Interviewer: What surface does this minibinder cover on phaiodactylipin, the phospholipase A2 of Anuroctonus phaiodactylus?

The target sequence is: MVKRVSKEEMDALERSCSQPFEEERFLIVSGTKWCGNNNIAANYSDLGFLEADKCCRDHDHCDHIASGETKYGLENKGLFTILNCDCDEAFDHCLKEISNNVTTDIRQKGGAENVWRFYFQWYNANCYRLYCKDEKSARDEACTNQYAVVKKNFTVQ

The 67-residue starting binder is: SRERLEEIAEKLIKRMVKNKKKAGKMHSMSEAFSAFKKYLLDQAPVIKKEYGVEAEELVRVLSSMFQ

Designer: It covers a helical patch rich in aromatic side chains, along with neighboring loops that mix polar and hydrophobic groups. All structures and binding outcomes here are computed, not measured.

Interviewer: Each round is compared with the best binder so far, the working design. What does K to W at position 20 do?

Designer: It is predicted to destabilize the complex severely. The binder's K20 lies in a loop against target L79. With tryptophan there is no reliable binding arrangement to inspect, but a rigid ring may not fit where a flexible chain does. Lysine stays.

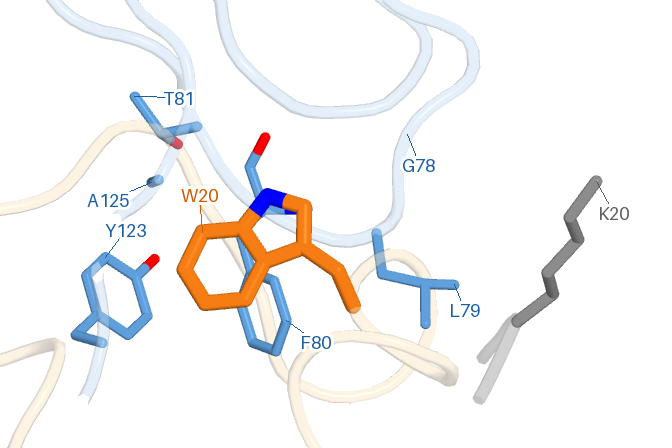
K to W at position 20, overlaid on the earlier pose near target L79 and F80, with the old side chain gray, the new one orange and target residues blue. Dashes in these pictures mark polar contacts in a single prediction; the text counts only contacts that most of the models share.

Interviewer: And S to F at position 34?

Designer: The computed effect is neutral, so serine remains. From the binder's second helix, it grazes target G36 and N37, while phenylalanine rests on N38. A ring against that polar loop apparently adds little.

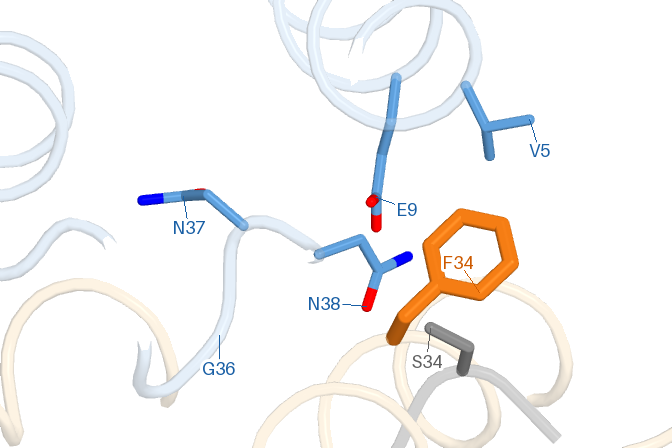
S to F at position 34, with target G36, N37 and N38.

Interviewer: What about A to L at position 32 with S to Q at position 63?

Designer: The pair is predicted to stabilize the complex, and both enter the working design. In the second helix, alanine reaches only target Y123, whereas leucine also meets F118 and Y119. In the third helix, glutamine brushes target N37, where serine has no lasting contact. Hydrogen bonds also shift: target D60 now bonds to the backbone of binder M29 instead of to S28. Better filling of the aromatic patch is a plausible cause, but neither mutation is tested alone.

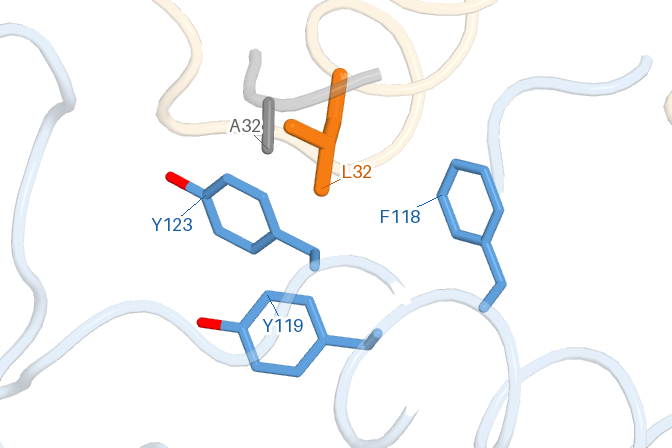
A to L at position 32, with target F118, Y119 and Y123.

Interviewer: How does E to N at position 10 fare?

Designer: Predicted stability is about the same, and glutamate is kept. Both side chains lean from the first helix onto target W122. The shorter asparagine loses a hydrogen bond to target Q121, which suggests that bond contributes little.

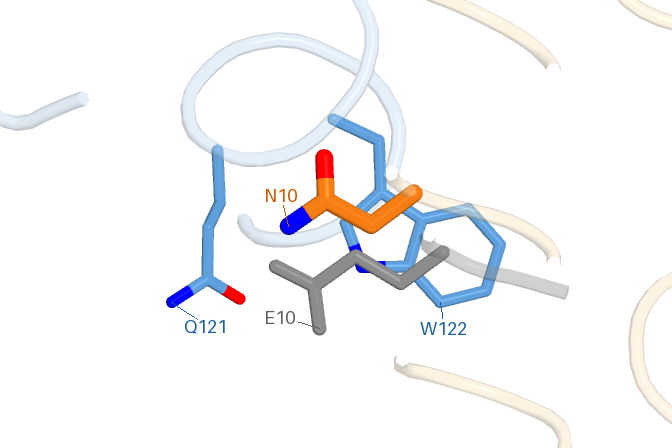
E to N at position 10, beside target Q121 and W122.

Interviewer: And E to W at position 6?

Designer: That is computed to be unfavorable and is dropped. The binder's E6, in the first helix, forms a salt bridge with target R117. Tryptophan lies against N114, R117 and W122, but the broader contact seems not to repay the lost charge pairing.

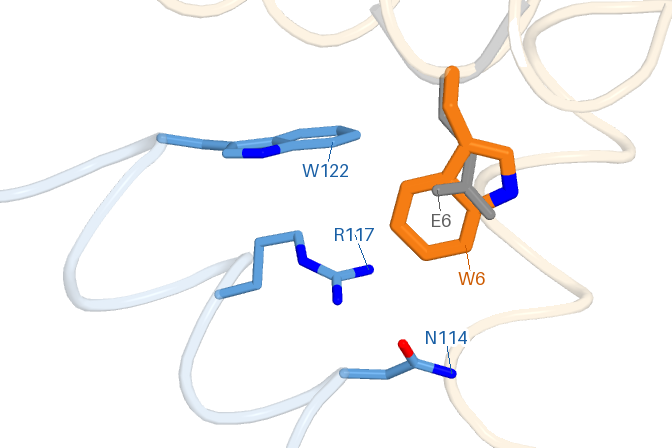
E to W at position 6, with target N114, R117 and W122.

Interviewer: What comes of M to A at position 16 plus S to L at position 30?

Designer: Together they are predicted to destabilize the complex, so neither is kept. Alanine gives up the methionine's contact from the first helix to target F80. In the second helix, leucine trades serine's hydrogen bond to the target's G36 backbone for packing against W34 and G36. Either change could be responsible.

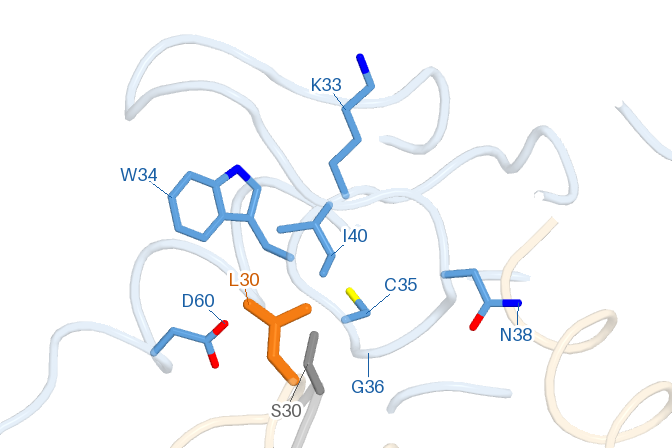
S to L at position 30, near target W34, G36 and D60.

Interviewer: What about F to Q at position 33?

Designer: It is computed to be strongly unfavorable and is set aside. The binder's F33 extends from the second helix onto target G36, N37 and F118. The glutamine variant cannot be placed with confidence, perhaps because a polar amide is costly to bury beside F118.

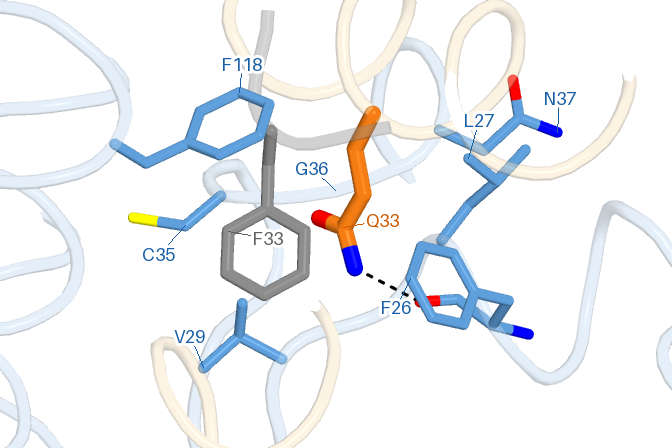
F to Q at position 33, with target G36, N37 and F118.

Interviewer: And H to Y at position 27?

Designer: The prediction is a less stable complex, so histidine stays. Either ring in this binder loop sits against target H64 and T81, but only histidine hydrogen-bonds to the target's D60 backbone. Tyrosine probably cannot put its donor in the same place.

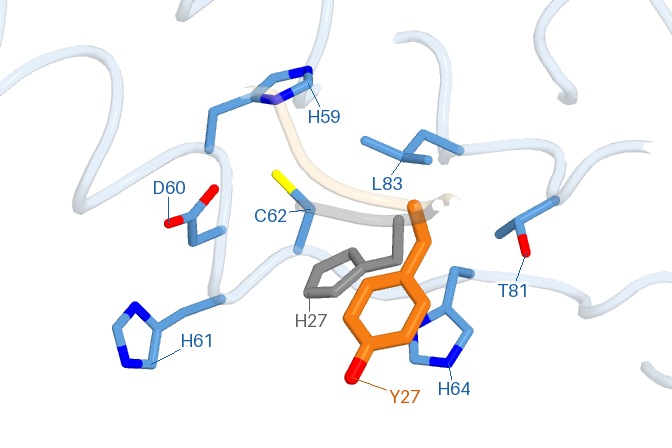
H to Y at position 27, among target D60, H64 and T81.

Interviewer: Suppose F to L at position 33 comes with F to I at position 36?

Designer: The combination is computed to be unfavorable and is left behind. Both sit in the second helix. Leucine preserves the contacts with target G36, N37 and F118, while isoleucine keeps F118 but loses Y123. That points toward position 36, though this round cannot separate the two.

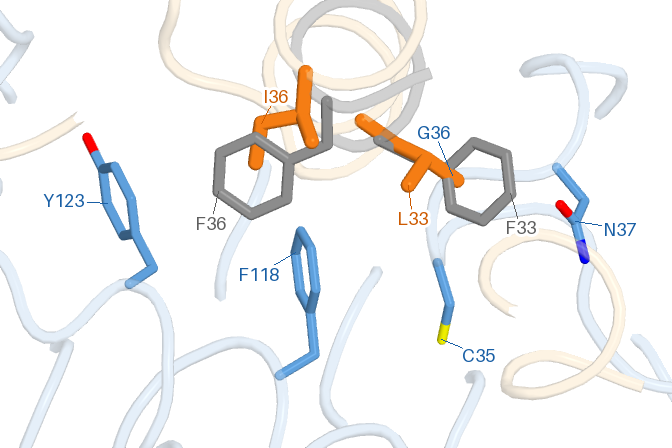
F to L at position 33 and F to I at position 36, with target G36, F118 and Y123.

Interviewer: What does S to M at position 30 do?

Designer: It leaves predicted stability essentially unchanged, and serine is retained. Methionine gives up the hydrogen bond to target G36 and lies against W34, so hydrophobic contact may offset the loss.

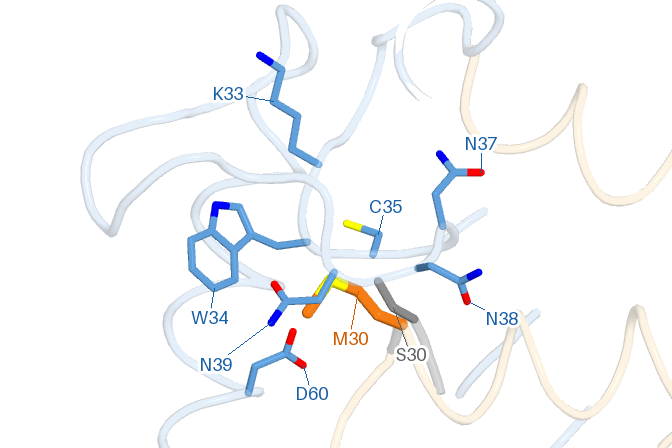
S to M at position 30, near target W34 and C35.

Interviewer: And S to Y at position 28?

Designer: This mutation is predicted to destabilize the complex and is not adopted. Both residues touch target D60 from the binder's loop, and binder L32 even gains contact with target F80. The contacts do not explain the result.

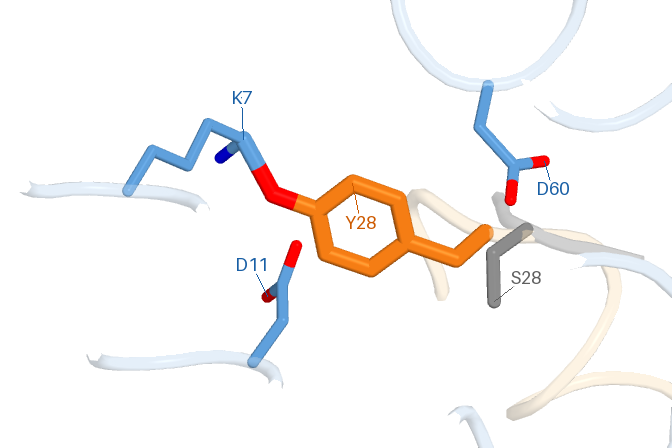
S to Y at position 28, with target K7, D11 and D60.

Interviewer: How about F to D at position 36?

Designer: A large destabilization is predicted, so phenylalanine stays. Its ring lies against target F118 and Y123, and with aspartate no dependable model of the complex emerges. A short, charged group likely suits that hydrophobic setting poorly, and it may also weaken the binder's helix.

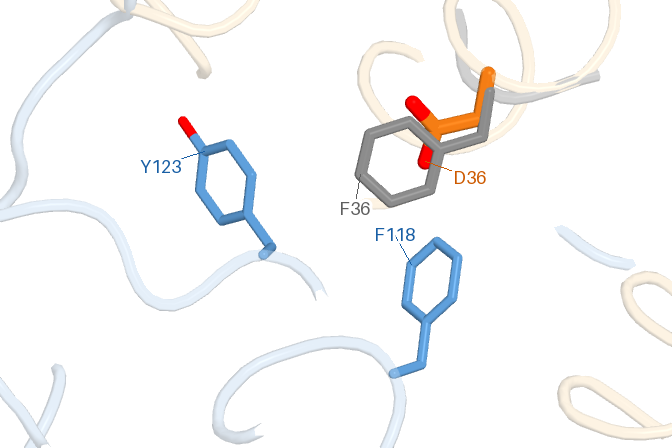
F to D at position 36, overlaid on the earlier pose beside target F118 and Y123.

Interviewer: And Q to Y at position 67?

Designer: It is computed to make little difference, and glutamine remains. This terminal binder residue hydrogen-bonds through its backbone to target R107, whereas tyrosine only skims target L50. The chain's end seems to bear little of the load.

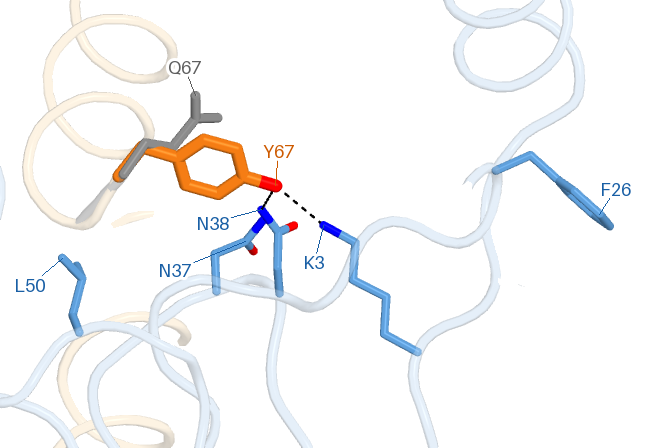
Q to Y at position 67, near target F26, N37 and L50.

Interviewer: What happens with F to V at position 33?

Designer: Valine is computed to be favorable and joins the working design. It keeps the contacts with target G36 and F118 but no longer reaches N37. A compact hydrophobic group may fit more easily against the target's loop. That agrees with the poor result for polar glutamine, while leucine's own effect is obscured by its companion mutation.

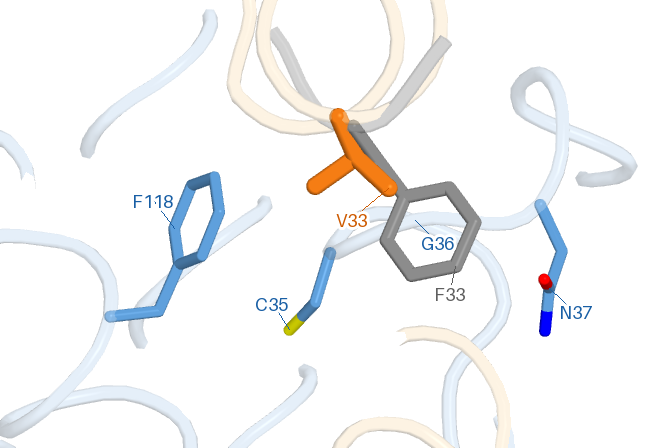
F to V at position 33, with target G36, N37 and F118.

Interviewer: And K to Y at position 22?

Designer: It is predicted to stabilize the complex and is carried forward. Lysine in this binder loop rests on target L79, while tyrosine only grazes F80. The gains appear nearby: binder A23 meets target L79, binder G24 forms a backbone-to-backbone hydrogen bond with that same residue, and the backbone of binder K25 bonds to target T81. Tyrosine may act indirectly, favoring a loop shape that matches the target's.

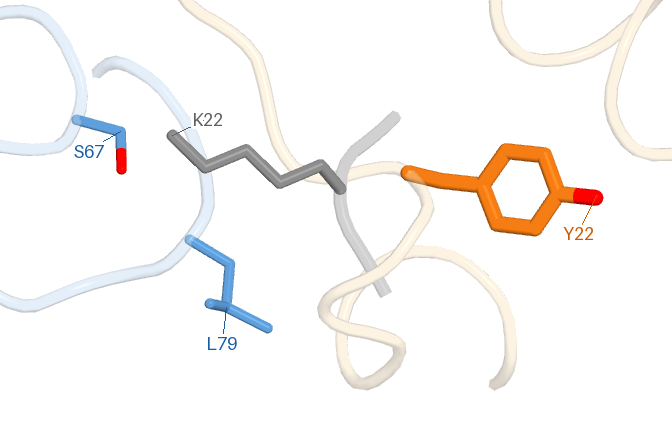
K to Y at position 22, near target S67 and L79.

Interviewer: What about E to D at position 6 with L to P at position 32?

Designer: The computed effect is unfavorable, and both are discarded. Aspartate still touches target W122 but loses the salt bridge to R117, presumably for lack of reach. Proline keeps target F118 and Y123 but loses Y119, and it can distort a helix. Binder E31 gains a hydrogen bond to target T81 as binder K25 loses its own. The cost cannot be assigned to either mutation alone.

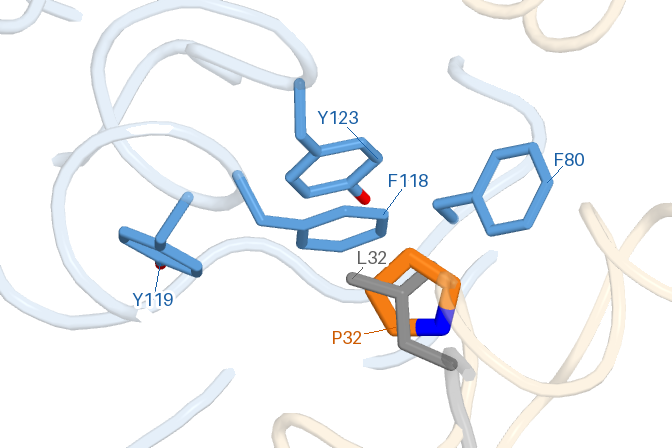
L to P at position 32, with target F80, F118, Y119 and Y123.

Interviewer: And K to R at position 18?

Designer: No appreciable change is predicted, so lysine stays. Both side chains are positive and make only glancing contact with target L79 from the first helix, which probably leaves little to distinguish them.

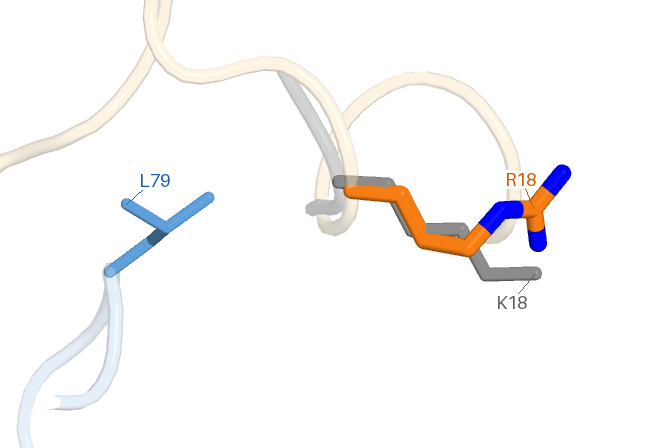
K to R at position 18, beside target L79.

Interviewer: Which design comes out best overall?

Designer: The one combining K to Y at position 22, A to L at position 32, F to V at position 33 and S to Q at position 63. Its complex is confidently modelled and computed to be far more favorable than the starting one.

Its sequence is: SRERLEEIAEKLIKRMVKNKKYAGKMHSMSELVSAFKKYLLDQAPVIKKEYGVEAEELVRVLQSMFQ

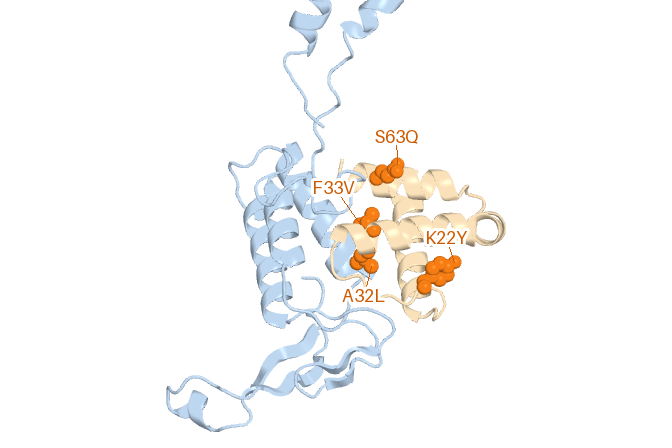
The whole final complex, with the target pale blue, the binder pale orange and side chains that differ from the start as orange spheres.

Interviewer: So what does this target want from a binder?

Designer: The predictions favor hydrophobic cover for target F118, Y119, W122 and Y123. Binder I13, M29, L32, V33, L62, M65 and F66 supply much of it, although among these only positions 32 and 33 are varied. Leucine appears to suit 32, with the caveat that it arrives alongside Q63, and compact, nonpolar valine suits 33. Phenylalanine is the preferred residue at 36, even though it is not among the final model's steady contacts.

Around that patch, they favor polar groups with suitable reach: glutamate at binder position 6 for target R117, and histidine at 27 for the target's D60 backbone. They also favor tyrosine at 22, with the adjoining binder backbone bonded to target L79 and T81. Binder positions 10, 18, 30, 34 and 67 tolerate the single mutations tried there.

The predictions disfavor glutamine at 33, aspartate at 36, tryptophan at 6 or 20, and tyrosine at 27 or 28. On this surface, a side chain that fits appears to be worth more than one that simply touches more of the target.